The target is a UDP-glucose/GDP-mannose dehydrogenase C-terminal domain-containing protein from Pseudomonadota, possibly represented here by a single domain: MGQYVADRVARAMMKRGFPVVGSRILVLGLTFKENCPDIRNSKVVDVINALRDYNAIVDVHDPLADPDETKSEYGFSPAQSLPDTSNYEAIVVAVAHREYLDLGAQRLRALGKDGAVLFDVKAVFPKSDSDGRL

The starting binder is a nanobody (VHH) of 116 residues: QVQLQESGGGLVQAGGSLRLSCAASGNTDSIIYMGWYRQAPGKEREFVAGIADDRTGYADSVKGRFTISRDNAKNTVYLQMNSLKPEDTAVYYCAAVDEETLRYYWGQGTQVTVSS

This is the structural model for those sequences.
Amino acid sequence: MGQYVADRVARAMMKRGFPVVGSRILVLGLTFKENCPDIRNSKVVDVINALRDYNAIVDVHDPLADPDETKSEYGFSPAQSLPDTSNYEAIVVAVAHREYLDLGAQRLRALGKDGAVLFDVKAVFPKSDSDGRL
Amino acid sequence: QVQLQESGGGLVQAGGSLRLSCAASGNTDSIIYMGWYRQAPGKEREFVAGIADDRTGYADSVKGRFTISRDNAKNTVYLQMNSLKPEDTAVYYCAAVDEETLRYYWGQGTQVTVSS
């Protein structure tokens, strides 16, 4: 699962002429399920680790994931606010929190560079609005 | 295996131009991406430009000055570097990615030095 998602994201990035090594990837959502603060048994960590094995720089956002608990459990802390830059080569929607659905695919793409990959792991946006989904 | 050979580096005055070439040989049928990275002394290797089919990507610091292109018949990518600045001084590495393994192959590097 995690390696498969990471491979799909990397392939999509390369087909757009973007790097994978040294690239910036934003992962949205870390909790076990949408709209819930529970981070235990998160499969998103597998995606994050697989992307980091590509030597990508992976930033994680999840306002429901407690930063201290996450650091204790997984060794990193998620951002509580969405970034105000647009320097990501890929955006991966890993958990379908309400705030991501409310923003919509177009606004989420704006967190990345022009032409950035939007990967919709949970398939919650219309198929035409993303560059890959499970 | 894939082997990558860079050429075209050298010493050039600021404002000048250089064209780098990277020839791929070996088992090249499944290469999906080729690109250029660079590394200045004491700095990390950074992305410069990449090409896959007809899609290209550039680092912000080189947009409008550098152009990547590909000759599929020769399995060669080019980096045309115009309006060169001293901060472009680095070893330039060619990179290629195999579709099956998604692993990067690297060339040996070619030195580009831009003097003021």

The site comprises a target helix bearing D7, A10, R11, M14, K15 and R16, the following loop from G17 to V21, and Y54 on another helix. Numbering runs sequentially along each chain and follows no antibody scheme. All structures and outcomes here come from computation, not measurement. Each design makes one or more swaps in the incumbent, the best binder so far.

## Design 1: Y33->K/G57->I

The binder's Y33, in CDR1, lies against target M14, G17 and F18, while G57, in CDR2, only grazes target R16 and G17. With both swapped, predicted affinity falls sharply, and the starting binder remains the incumbent. No reliable pose emerges. Losing the aromatic ring may be costly, but its effect cannot be separated from that of adding isoleucine.

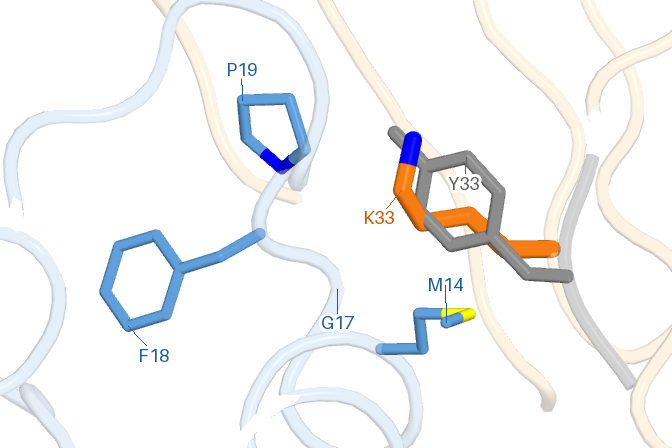
The Y33->K swap, with the old side chain in gray, the new one in orange, and target M14, G17, F18 and P19 in blue. Dashes in these pictures mark polar contacts in a single prediction; the discussion ignores those that don't recur across predictions.

## Design 2: I32->Y/Y104->V

In CDR1, I32 touches target M14. In CDR3, Y104 rests on target V21 and hydrogen-bonds to the backbone of V20 and V21. The design scores far below the incumbent and is dropped. Its binding geometry is uncertain. Valine lacks tyrosine's reach and hydroxyl, though the larger residue at 32 could also contribute.

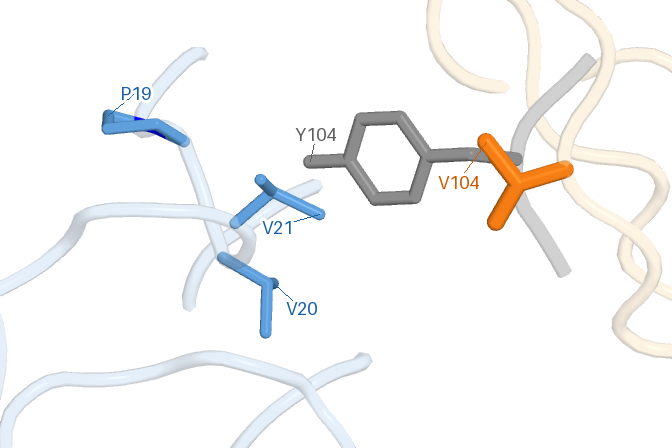
Y104->V, laid onto the incumbent's pose, beside target P19, V20 and V21.

## Design 3: E99->Q

The binder's E99, in CDR3, makes a salt bridge and a backbone hydrogen bond with target R11. Glutamine is predicted to diminish binding, so glutamate stays. The variant cannot be placed with confidence. Because glutamine is similar in size but neutral, the negative charge probably helps beside this basic helix.

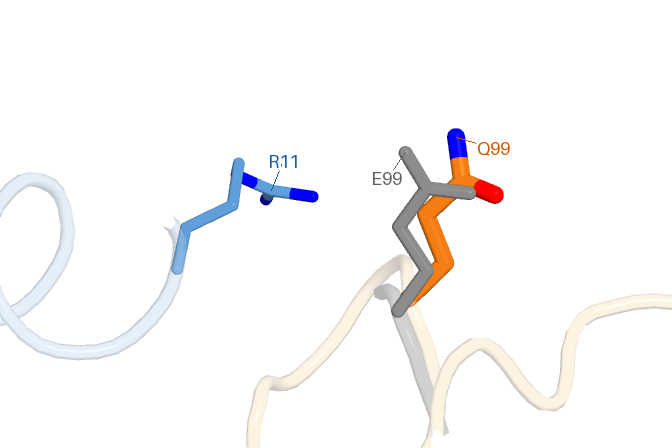
E99->Q beside target R11.

## Design 4: G57->F

This swap puts an aromatic ring on binder position 57, where glycine scarcely reaches target R16 and G17. It is predicted to destabilize the complex greatly and is discarded. There is no dependable pose, but a rigid, nonpolar ring may fit poorly against the exposed backbone where the target helix ends.

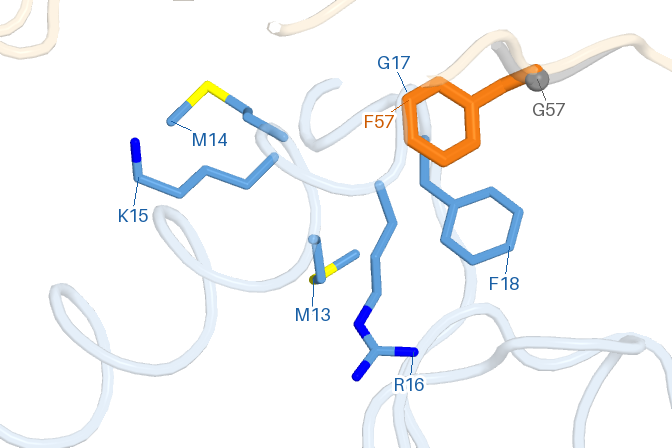
G57->F, overlaid on the incumbent's pose, with target residues M13 through F18.

## Design 5: L102->F

The CDR3 residue L102 sits against target D7, R11 and Y54. Phenylalanine comes out far behind in the prediction, and leucine is retained. The new contacts are unresolved. Both side chains are hydrophobic, so the likely difficulty is the ring's size or flat shape.

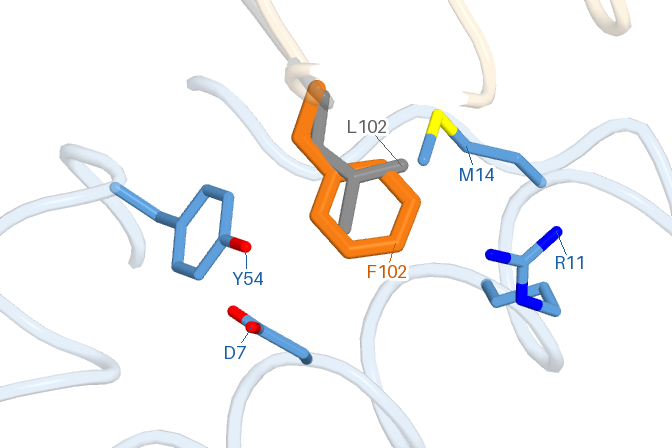
L102->F among target D7, R11, M14 and Y54.

## Design 6: Y33->L/V97->F

The binder's Y33 and its CDR3 residue V97 both touch target M14, and Y33 also covers G17 and F18. Predicted affinity drops steeply, so neither swap is kept. No trustworthy pose results. Leucine may cover too little of the loop, or phenylalanine may crowd M14.

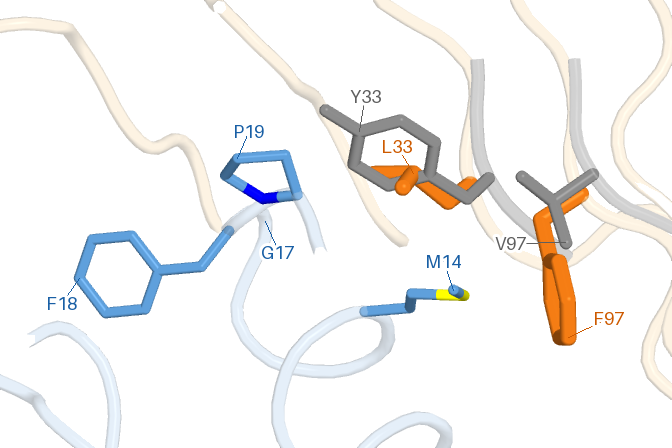
Y33->L/V97->F with target M14, G17, F18 and P19.

## Design 7: A52->Q/Y104->V

In CDR2, A52 meets target K15, while binder Y104 bonds to the target backbone at V20 and V21. This pair scores far below the incumbent and is set aside, with no clear binding mode. Y104->V is shared with design 2, which casts suspicion on it without clearing the glutamine.

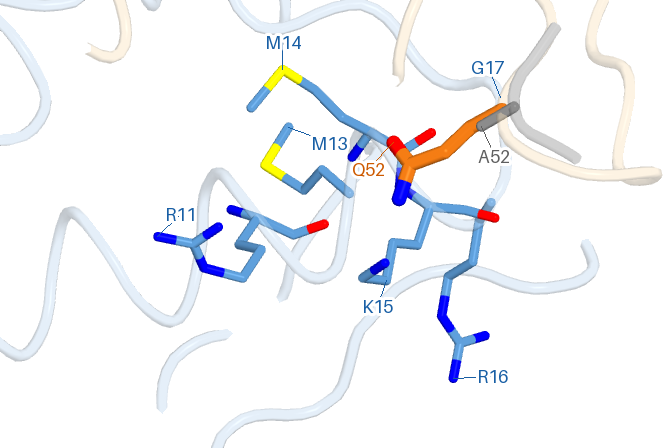
A52->Q, placed on the incumbent's pose, near target M14, K15 and R16.

## Design 8: Y104->R

Here the only change is to binder Y104, the partner of target V20 and V21. Arginine is predicted to diminish binding severely, and tyrosine stays. Although the pose is uncertain, the loss belongs to this position. Arginine can donate hydrogen bonds, but its flexible, charged side chain is probably a poor substitute for a ring against valine.

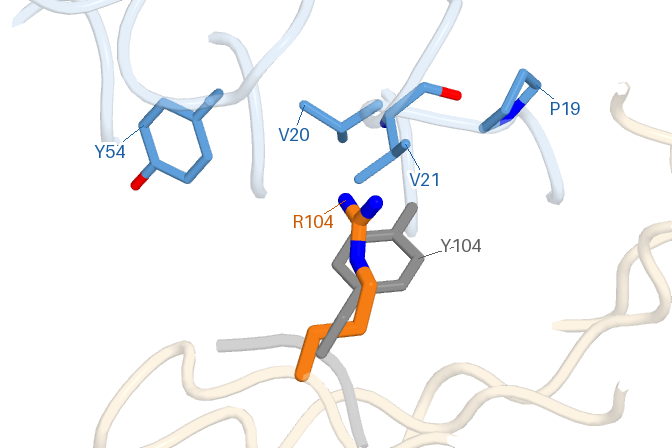
Y104->R, laid onto the incumbent's pose, with target P19, V20, V21 and Y54.

## Design 9: R55->K/Y104->G

The CDR2 residue R55 lies against target R16, bringing like charges close, and binder Y104 contacts target V20 and V21. The design comes out far behind in the prediction and is rejected. It has no reliable pose. Lysine preserves the charge whereas glycine removes a whole side chain, making position 104 the likelier cause.

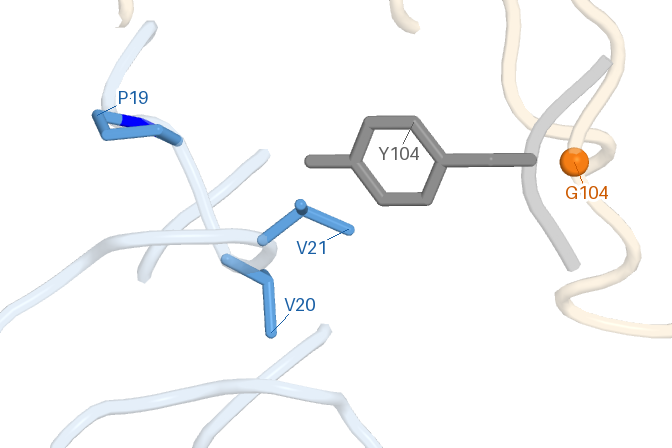
Y104->G, overlaid on the incumbent's pose, beside target P19, V20 and V21.

## Design 10: G50->P

The binder's G50, in CDR2, makes only glancing contact with target G17. With proline there, predicted affinity falls a long way, so glycine remains. No convincing pose explains the loss. Proline restricts the backbone and removes its amide hydrogen, which may distort the nanobody itself.

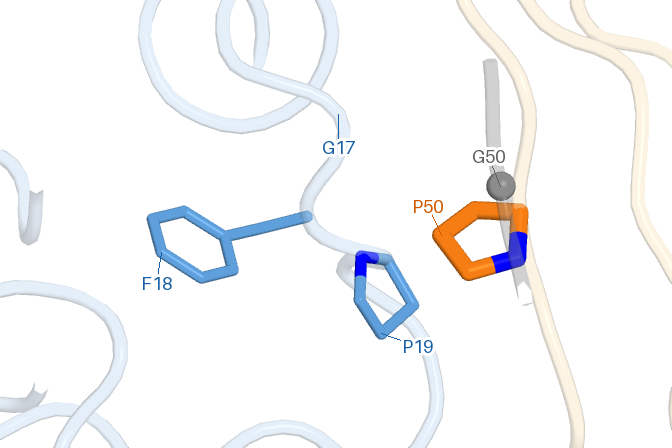
G50->P near target G17, F18 and P19.

## Design 11: G57->R

Binder G57, just within reach of target R16 and G17, now becomes arginine. Predicted affinity rises, and this design becomes the incumbent.

R57 hydrogen-bonds to the backbone of target R16 and D114 and lies against G17 and F18. Elsewhere, binder E99 gains a salt bridge with target K15. The contrast with phenylalanine suggests that position 57 accepts a large side chain if it can bend and offer hydrogen bonds to the target backbone.

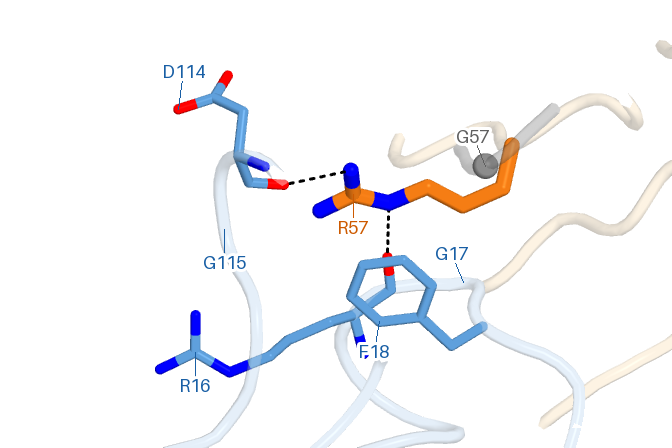
G57->R with target R16, G17, F18, D114 and G115.

## Design 12: Y33->K/L102->F

In the new incumbent, Y33 still covers target M14, G17 and F18, and L102 meets target D7, R11 and Y54. Swapping both is predicted to destabilize the complex greatly, and neither swap is adopted. The pose is unresolved. L102->F is already costly alone in design 5, so the lysine's share is unknown.

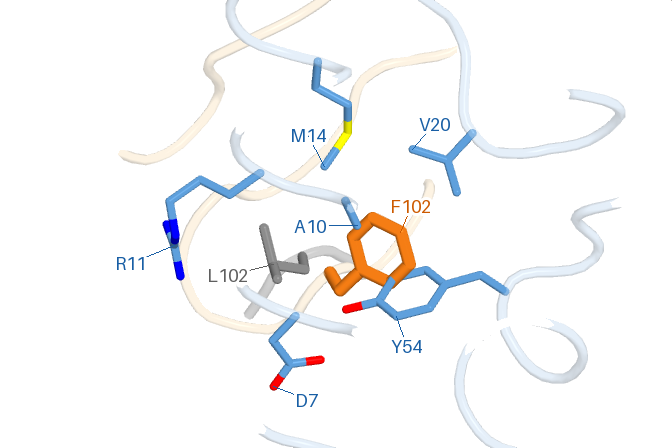
L102->F, placed on the incumbent's pose, near target D7, R11, M14 and Y54.

## Design 13: I32->L/R55->N

Binder I32 touches target M14, and binder R55 rests on target R16. The design scores above the incumbent and replaces it, carrying both swaps forward with R57.

L32 reaches target K15 as well as M14. N55 keeps the contact with R16 and adds a hydrogen bond to the K15 backbone, although binder E99 loses its salt bridge to K15. Leucine's different branching may fit the helix better, and a neutral amide may suit these basic surroundings. Neither swap is tested alone.

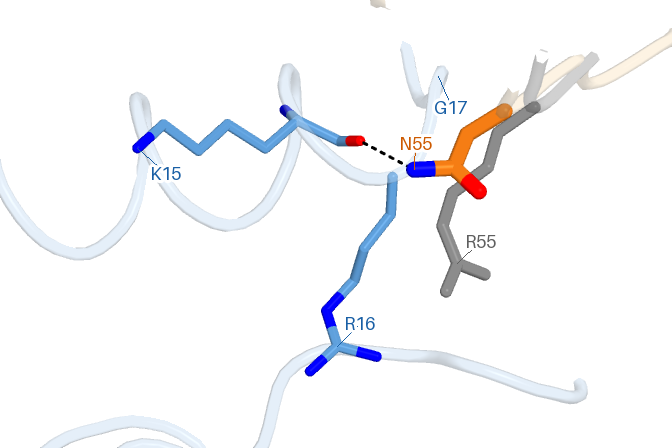
R55->N beside target K15, R16 and G17.

## Design 14: G50->L/L102->F

The binder's G50 brushes target G17, while its L102 contacts target D7, R11 and Y54. Predicted affinity falls sharply, leaving the incumbent in place.

L50 now touches target G17 and P19, and F102 lies on R11, M14 and K15, giving up D7 and Y54. Binder Y33 and R57 gain hydrogen bonds to the target backbone, but L32 and A52 lose target K15, and Y33 no longer packs against F18. The added bulk seems to shift the interface, so that new contacts come at the expense of established ones.

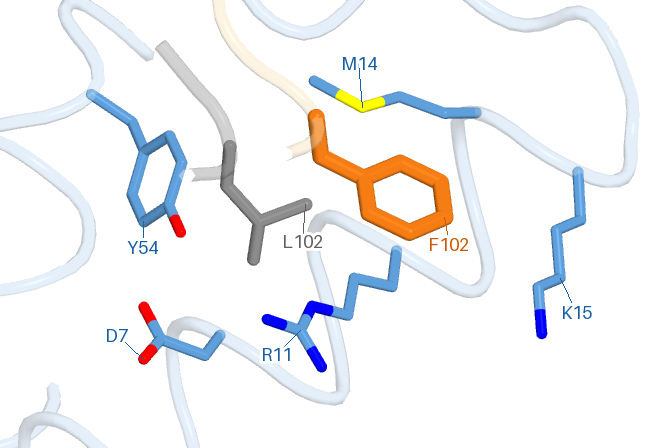
L102->F with target D7, R11, M14, K15 and Y54.

## Design 15: Y33->W/R57->Q

Binder Y33 covers target M14, G17 and F18. Binder R57 also touches G17 and F18, and bonds to the backbone of target R16 and D114. Together the swaps are predicted to boost binding, and both enter the incumbent.

W33 keeps tyrosine's contacts, extends to target P19 and hydrogen-bonds to the backbone of G17 and F18. Q57 loses the bond to D114 but retains arginine's other contacts. The broader ring plausibly makes fuller use of the loop, though glutamine may share the credit.

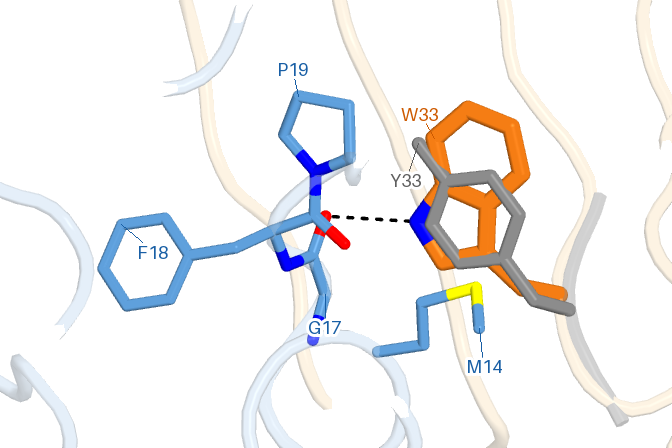
Y33->W against target M14, G17, F18 and P19.

## Design 16: L32->F/N55->Y

The binder's L32 lies on target M14 and K15, while its N55 touches target R16 and bonds to the K15 backbone. The design comes out about level in the prediction, and the incumbent stands. F32 and Y55 pack against the same residues, but the hydrogen bond disappears. Larger surfaces may compensate, or that bond may contribute little.

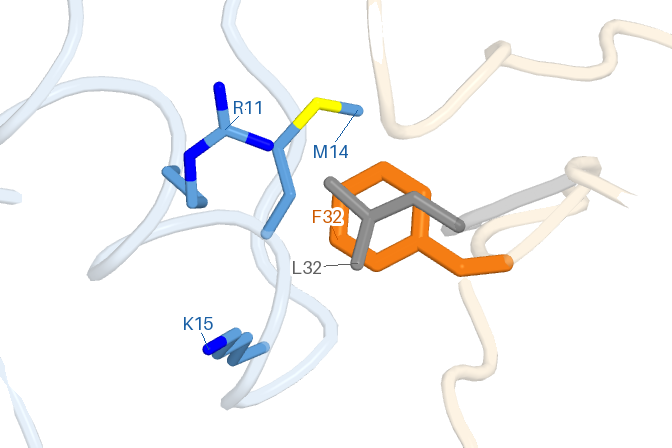
L32->F near target R11, M14 and K15.

## Design 17: L102->T

Binder L102, against target D7, R11 and Y54, becomes a smaller, polar residue. Predicted affinity is essentially unchanged, so leucine stays. T102 loses D7, keeps R11 and Y54, and hydrogen-bonds to Y54, while binder E100 gains a backbone hydrogen bond with target R11. These polar contacts may offset the lost packing.

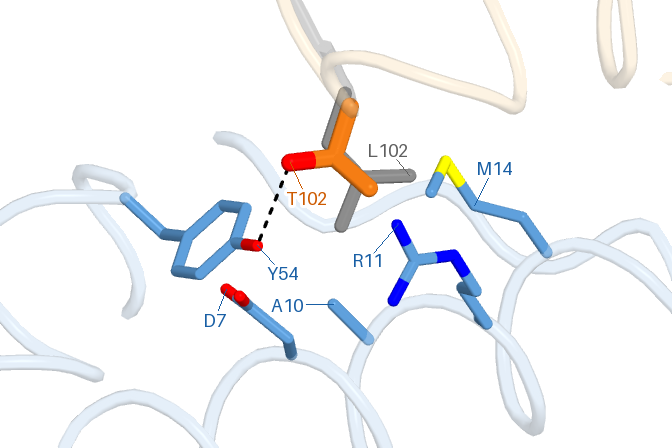
L102->T among target D7, A10, R11, M14 and Y54.

## The resulting binder

Design 15 is the best overall. It carries I32->L/Y33->W/R55->N/G57->Q, has a confidently modelled interface and comes out far ahead of the starting binder in the prediction.

Its sequence is: QVQLQESGGGLVQAGGSLRLSCAASGNTDSILWMGWYRQAPGKEREFVAGIADDNTQYADSVKGRFTISRDNAKNTVYLQMNSLKPEDTAVYYCAAVDEETLRYYWGQGTQVTVSS

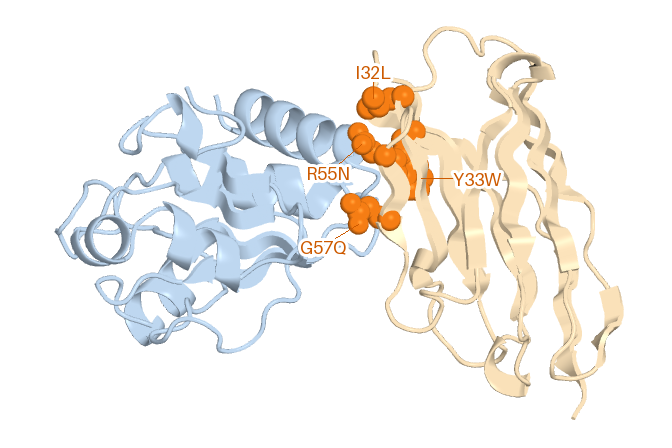
The whole final complex, with the target in pale blue, the binder in pale orange and side chains that differ from the start as orange spheres.

## What this target wants

The predictions favor a binder that covers target M14 and the following loop while hydrogen-bonding to exposed backbone between K15 and V21. Aromatic residues able to donate a hydrogen bond suit this task, with tryptophan at binder position 33 and tyrosine at 104. The framework residues Y37 and F47 meet target V21 and P19, respectively, though no swap tests them.

At the end of the target helix, the favored binders have a flexible hydrogen-bond donor at 57, either arginine or glutamine. Leucine at 32 with asparagine at 55 does well, and an aromatic pair there does about equally. Along the helix, position 102 accepts leucine or threonine. Glutamate is preferred to glutamine at 99 in the starting binder, although the final model retains only its backbone hydrogen bond to target R11.

The predictions argue against phenylalanine at binder positions 57 and 102, proline at 50 and arginine at 104. Lysine or leucine at 33, valine or glycine at 104, and larger residues at 50, 52 and 97 also warrant caution, though the evidence against them comes only from combined swaps.